Interviewer: The binder covers a row of strands and an adjoining helix on the peptidase C39-like domain-containing protein from Hoylesella.

The target is: MKASIAQLKKVGYKPKGDANTHIYKIYKDADGNRINDLGNSYIADFKKAISYLKKSLSEGMPSIVGADYQKGHPGNIDKTTDHFFVIVGMGKDNKGAYFTFFDNAMAASEVLIGGGNNSTHNKLYVDCKNYRLLSIGTAPFAANKEYKDYYITQIRESEKIKK

The starting minibinder, 64 residues long, is: DDDLEELFERPDVEVSLTILNGYHVLEVEYKGEVVRAYFKLDKKLKKHMKRFIRALKAYLESQQ

Predicted complex (target, then binder):
């Protein structure tokens, strides 16, 4: 979390809230199990999260997200996000709509900016069938972890730092 | 805003918009041709991006 907050600060932003405010909890694990799934509530929250990201990124505002990459104990649900990083872009290619991220877990990847249309790295695809945001072989750090991919658990709203 | 969303919805382009070192980088690929534009992240961002996207859409329409 701290590294992602520092990256936001470098570009003039901070988290708007905390673990309970200004946050979209959209978690589905790799087995399709959801935290706090009450049917339509989850779908609405997923749609709101995607809409927020599209709007914020179109305005130049990055956002912190949480990701899961391994199965854990019962405490691994929502409160046990394995990794936090920053979404910095959005795009569309022949596999669908995606968001790009800077993965601070990969020290060498500071030169690997998630990015252009031809990038095979650092893409999180929007799965409208299962209402998930996940990598699809496009997250090199996760490739060596249990799930092989990131499954996004939360999106934190950002706001501009006031002088 | 509507123009950017419409660009993302076109089936004949690949598009990305990324925040990079104080810039918004828009990349559009159409039939193997790539256009990349850099916009400063300042108060004029929306104006400059809107102007560029309008010109790009006119170009794409002229290629049909």
């Amino acid at each position: 979390m701290k590294a992602s907050i520092a990256q936001l600060k470098k570009v003039g932003y901070k988290p708007k809230g905390d673990a309970n405010t200004h946050i979209y909890k959209i978690y589905k694990d790799a087995d399709g199990n959801r935290i706090n799934d009450l049917g339509n509530s989850y779908i609405a929250d997923f749609k709101k999260a995607i809409s927020y990201l599209k709007k914020s990124l179109s305005e130049g505002m990055p956002s912190i997200v949480g990701a899961d990459y391994q199965k854990g104990h019962p405490g691994n649900i929502d409160k046990t996000t394995d990794h936090f990083f920053v979404i910095v872009g959005m795009g569309k290619d022949n596999k669908g709509a995606y968001f790009t991220f800077f993965d601070n877990a990969m020290a060498a990847s500071e030169v690997l900016i998630g990015g252009g249309n031809n990038s095979t790295h650092n893409k999180l695809y929007v799965d409208c069938k299962n209402y998930r945001l996940l990598s699809i072989g496009t997250a090199p750090f996760a490739a060596n972890k249990e799930y092989k991919d990131y499954y996004i658990t939360q999106i934190r709203e950002s706001e501009k730092i006031k002088k | 805003d509507d123009d950017l969303e419409e660009l993302f919805e076109r089936p004949d382009v690949e598009v990305s918009l990324t925040i990079l070192n104080g810039y918004h980088v828009l990349e559009v690929e159409y039939k193997g041709e790539v256009v990349r534009a850099y916009f400063k992240l300042d108060k004029k961002l929306k104006k400059h991006m809107k102007r560029f996207i309008r010109a790009l859409k006119a170009y794409l329409e002229s290629q049909q």

How do they meet?

Designer: The binder's first strand pairs with the target's backbone at V88, M90 and K92, while its second reaches the target's helix at L57 and S58. All structures and binding changes here are computed, with nothing measured at the bench.

Interviewer: Each step modifies the incumbent, the best design so far. The first makes V13I and H24Q. Binder V13 hydrogen-bonds through its backbone to target K92; H24, in the second strand, bonds to the L57 backbone and rests against S58. Does this favour predicted binding?

Designer: It does, and both substitutions carry forward. I13 keeps its bond, while Q24 reaches the backbones of L57 and G60. A flexible amide may suit this helix end, though neither change is tested alone.

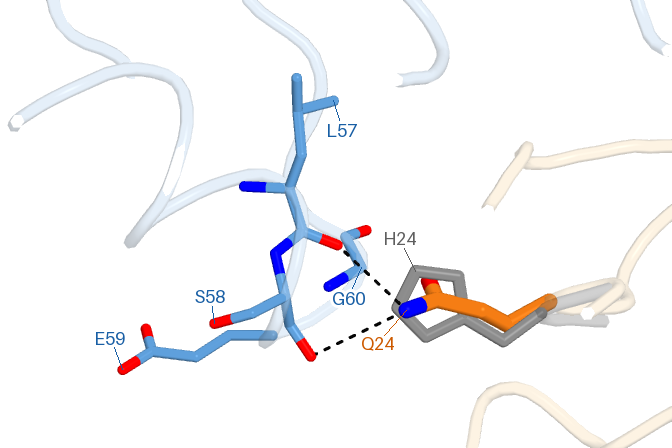
H24Q beside target L57 to G60, with the old side chain gray, the new one orange and target residues blue. Throughout, dashed lines are the polar contacts of just the one model drawn; the description keeps to bonds found in a majority of the models.

Interviewer: Next come L20F and E27R. First-strand L20 grazes target L112, and second-strand E27 hydrogen-bonds to target N117. Beneficial, detrimental or neutral?

Designer: Neutral in the prediction, so the incumbent stays. F20 meets G115 and R27 bonds to N118, but binder E14 loses its backbone bond to N117, perhaps an even trade.

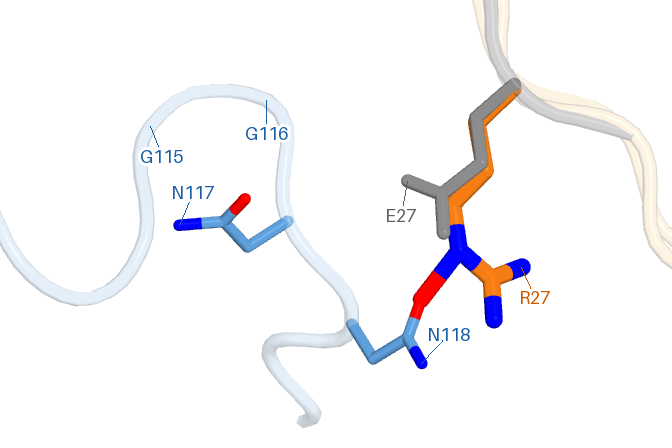
E27R beside target G115 to N118.

Interviewer: Now E27R comes with L45M, in the second helix, where leucine brushes target E59 and G60. What happens to predicted affinity?

Designer: It holds steady, and neither is kept. M45 leans on E59, and R27 bonds to G116 and N118. This uncharged target stretch seems to accept either charge.

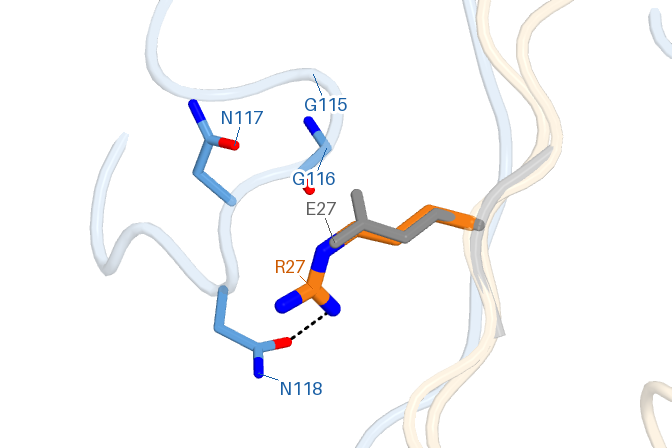
E27R, from the variant with L45M, near target G115 to N118.

Interviewer: Take L4M and V15A. First-helix L4 touches target S58; first-strand V15 pairs with the K92 backbone and nestles against that residue. Is binding favoured?

Designer: The prediction strongly disfavours it. M4 still meets S58, while A15 keeps only the backbone bond. Alanine offers less surface and suits strands less than valine, which may be the cost.

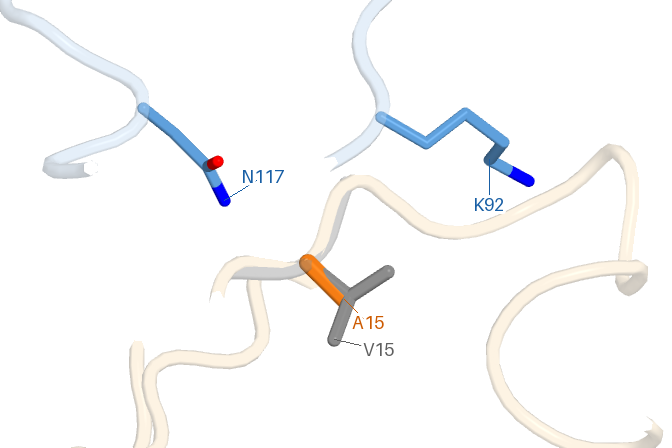
V15A near target K92 and N117.

Interviewer: Then P11W, L17K and I19N. Loop residue P11 skims target K92. In the paired strand, L17 lies against M90, and I19 against G60 and P62. Which label fits?

Designer: Severely detrimental, as modelled, with no reliable placement of the binder. Putting a charge and an amide against a largely nonpolar patch is the likely trouble, though P11W could contribute.

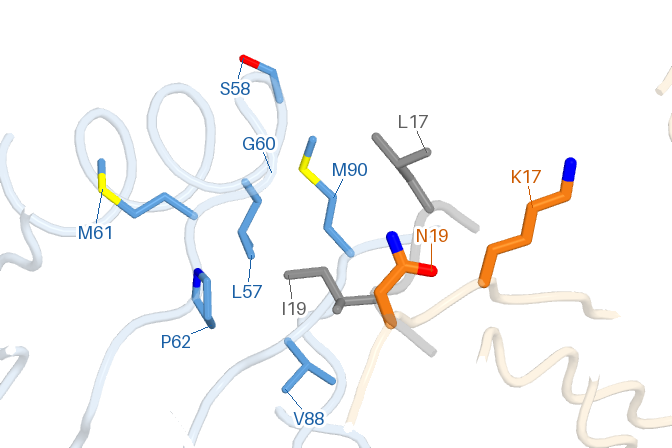
I19N and L17K near target L57, G60, P62, V88 and M90.

Interviewer: What about L4V, L17Y and L41S? The old leucines touch target S58, M90 and, faintly from a loop, G60. How does expected affinity respond?

Designer: It drops sharply. V4 and S41 make no lasting contact. Y17 spreads across L57, S58 and M90, while binder T18 leaves V88 and G89, and Q24 loses its L57 bond. The ring may crowd its neighbours.

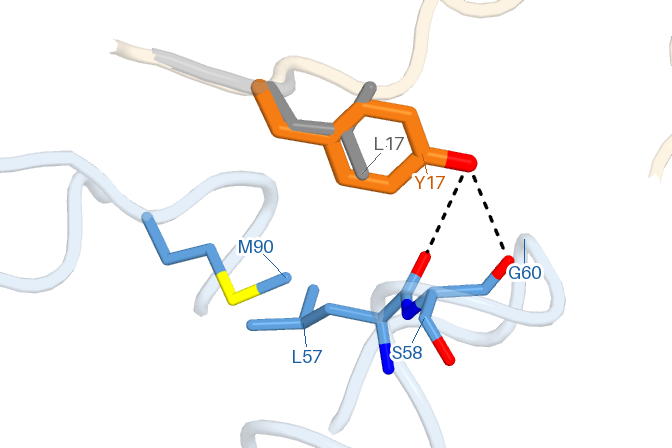
L17Y beside target L57, S58, G60 and M90.

Interviewer: Next are F8E and V28A. First-helix F8 covers target M90 and G91, and second-strand V28 just reaches N117. Do they help or hinder?

Designer: They greatly hinder predicted binding. E8 merely brushes K92, A28 has no stable contact, and the binder shifts. Glutamate probably cannot replace the ring's nonpolar cover.

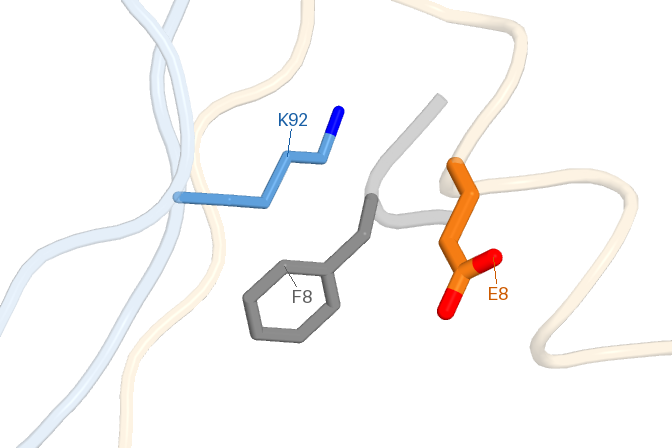
F8E near target K92, with the incumbent overlaid on the variant's pose.

Interviewer: Consider L4W and V15G, again replacing the side chains against target S58 and K92. Your label?

Designer: Strongly detrimental, by the prediction. W4 reaches S58 and M90, while binder F8 loses M90 and G91. G15 retains only its backbone bond. Tryptophan may displace F8, and glycine may loosen the strand. A new salt bridge from binder E5 to target K54 is no rescue.

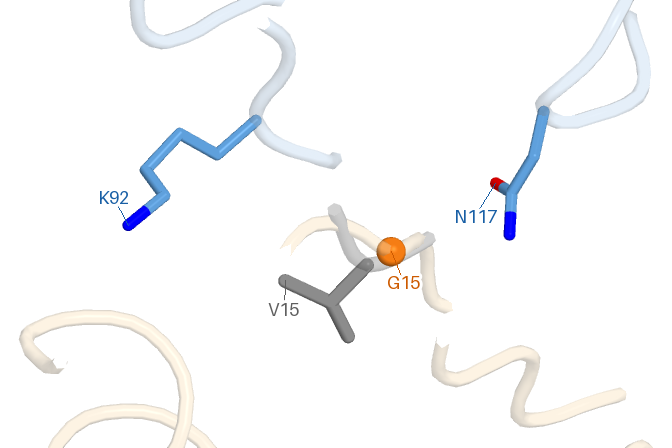
V15G near target K92 and N117.

Interviewer: Now L20M and E27G, where leucine grazes target L112 and glutamate bonds to N117. Where does predicted affinity go?

Designer: Down, leaving the incumbent in place. M20 meets G114, G27 has no dependable contact, and binder E14 loses its N117 bond. Glycine may weaken the second strand, but methionine could share the blame.

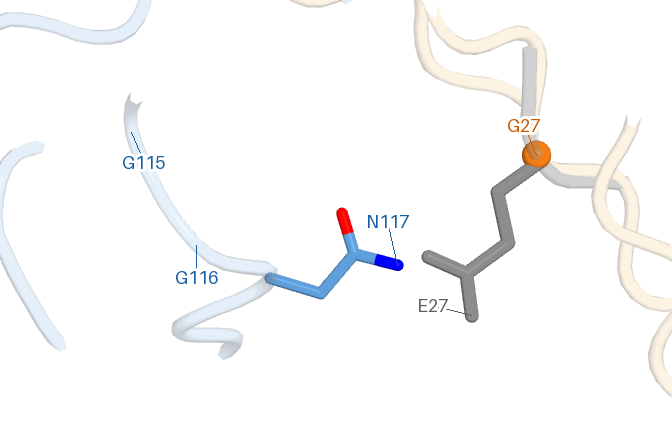
E27G near target G115, G116 and N117.

Interviewer: L20M now comes with E14A. First-strand E14 lies against target D93 and N117, with a backbone bond to the latter. Favourable or unfavourable?

Designer: Unfavourable for computed binding. A14 only skims K92, and M20 brushes I113 and G114. Alanine may be too short here, although L20M is common to both of these setbacks.

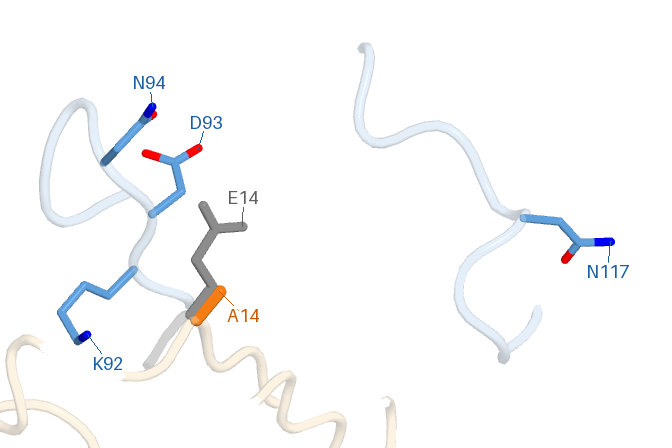
E14A near target K92, D93, N94 and N117.

Interviewer: Try F8E with M49H. F8 covers target M90 and G91, while second-helix M49 lightly touches S58. How would you class it?

Designer: As highly detrimental in the model, which finds no convincing arrangement. Both variants carrying F8E fare badly, strengthening the suspicion that this position needs a hydrophobic side chain.

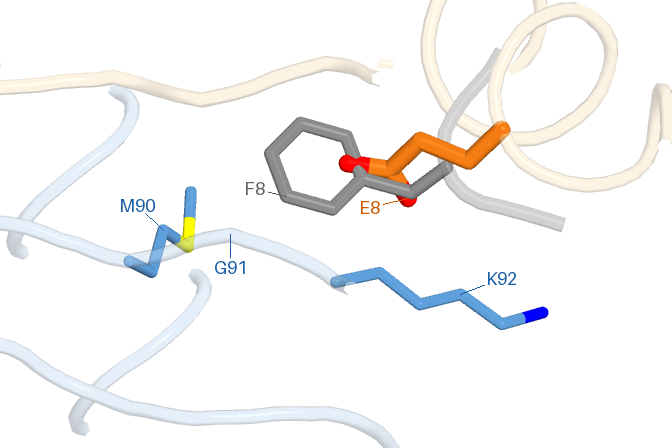
F8E near target M90, G91 and K92.

Interviewer: Next, L20F with Q24R. L20 grazes target L112, and Q24 bonds to the L57 and G60 backbones. Describe the change in predicted affinity.

Designer: It falls steeply. F20 skims I113, R24 keeps only the L57 bond, and binder T18 and I19 lose contacts. Since L20F was tolerated alongside E27R, arginine at 24 is the likelier cause, perhaps being too long for this site.

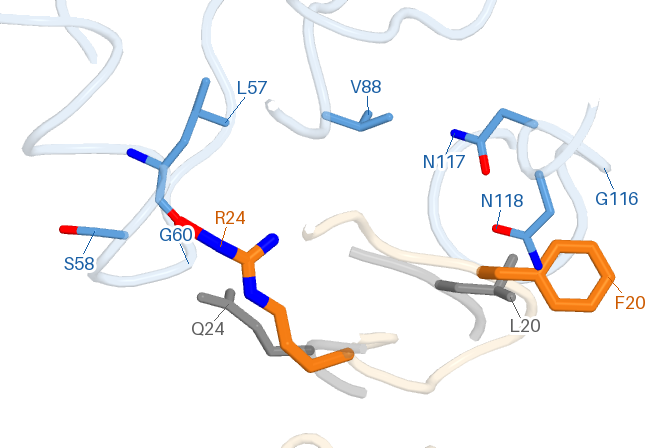
Q24R and L20F near target L57, G60, V88 and G116 to N118.

Interviewer: Then S16K, T18L and E27L. Binder S16 and E27 both bond to target N117, while first-strand T18 rests on V88, G89 and G115. Is binding favoured or disfavoured?

Designer: Favoured, in the prediction, and all three join the incumbent. K16 brushes M90, G91 and Y98, L18 brushes V88, G89 and T100, and L27 has no persistent contact. The binder shifts, moving F8 from M90 and G91 onto K92. Those slight contacts don't explain the gain; the new seating might. The N117 bonds appear dispensable.

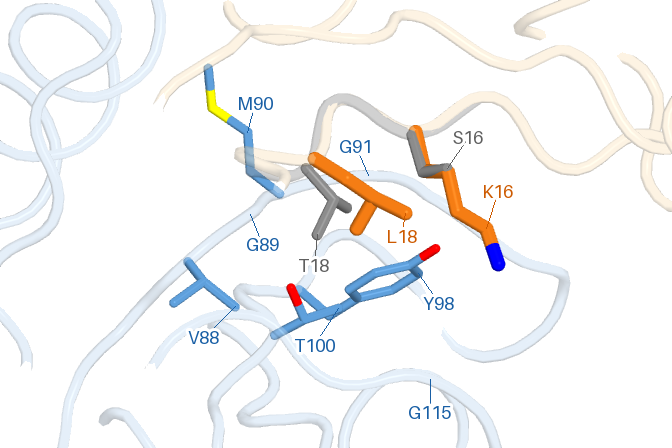
T18L and S16K near target V88 to G91, Y98, T100 and G115.

Interviewer: On that incumbent come E9N, I53Y and Y59W. First-helix E9 skims target K92. In the second helix, I53 sits against S58 and M90, and Y59 against K92, G96 and A97. Which label applies?

Designer: Markedly detrimental, as computed. N9 bonds to K92, but Y53 and W59 lose hold of the target, and binder F8 and V15 lose their K92 backbone bonds. The larger rings may keep the helix from seating.

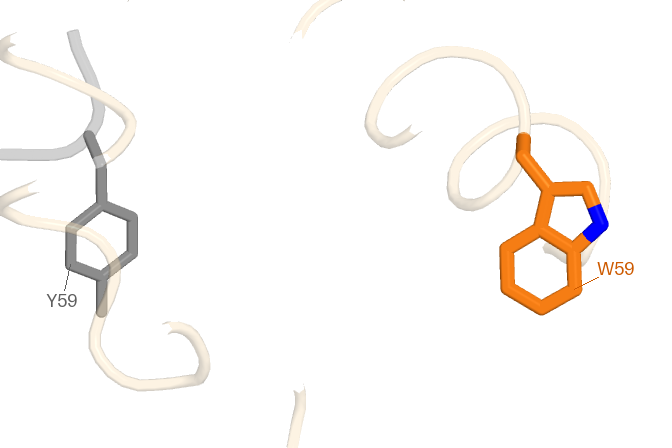
Y59W, with the incumbent overlaid on the variant's pose and no target residue close enough to draw.

Interviewer: Now E14L and Q64M. Binder E14 lies near the like-charged target D93, hydrogen-bonds to Y98 and forms a salt bridge with K123. Terminal Q64 touches C128. What becomes of predicted affinity?

Designer: It plunges. L14 retains only D93, M64 makes no lasting contact, and the binder moves. The Y98 and K123 interactions probably outweigh repulsion from D93, though Q64M may also matter.

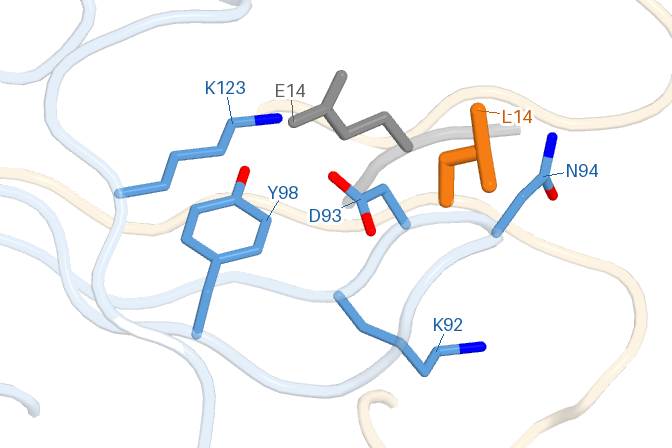
E14L near target K92, D93, N94, Y98 and K123.

Interviewer: Take I19V and Y59R. I19 pairs with the target's V88 backbone and contacts L57, G60, M61 and P62; Y59 lies across K92, G96 and A97. Does this favour binding?

Designer: It heavily disfavours predicted binding, leaving no trustworthy pose. Valine may underfill the site, and arginine brings positive charge beside K92. Either could be responsible.

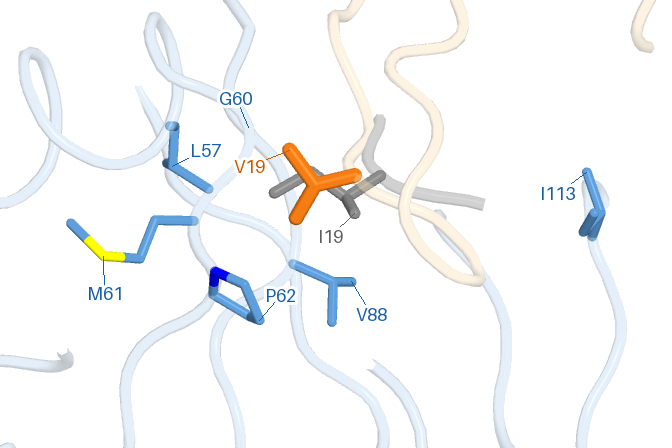
I19V near target L57, G60, M61, P62, V88 and I113.

Interviewer: Which design is best overall?

Designer: The one carrying V13I, H24Q, S16K, T18L and E27L. Its predicted binding is far better than the start's, with a confidently modelled interface.

Its sequence is: DDDLEELFERPDIEVKLLILNGYQVLLVEYKGEVVRAYFKLDKKLKKHMKRFIRALKAYLESQQ

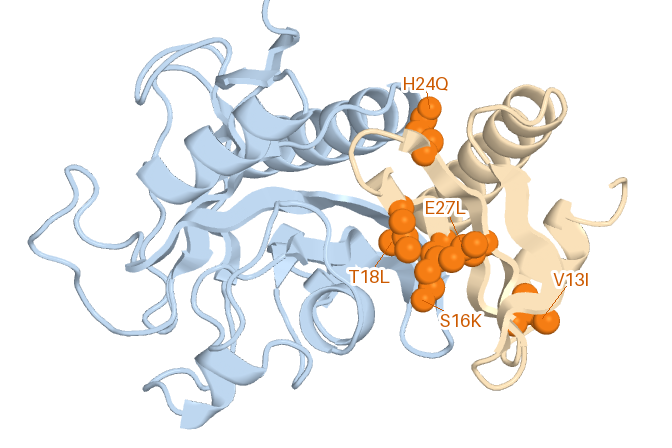
The final complex, with the target pale blue, the binder pale orange and side chains differing from the start as orange spheres.

Interviewer: So what does this target want?

Designer: The predictions favour a strand whose V15, L17 and I19 pair with the target's backbone at K92, M90 and V88. Valine suits position 15, while aliphatic side chains at 17 and 19 cover the patch around target L57, P62 and M90. Binder position 14 appears to want an acid reaching Y98 and K123, position 24 an amide for the helix end, and position 8 a hydrophobic ring.

The binder's second helix adds M49, F52, I53, L56, Y59 and L60 across the target's helix and strands. Since substitutions came in groups, individual preferences remain inferences. Still, the predictions argue against small residues at 15, polar ones at 17 and 19, glutamate at 8, arginine at 24, and larger rings at 17, 53 or 59.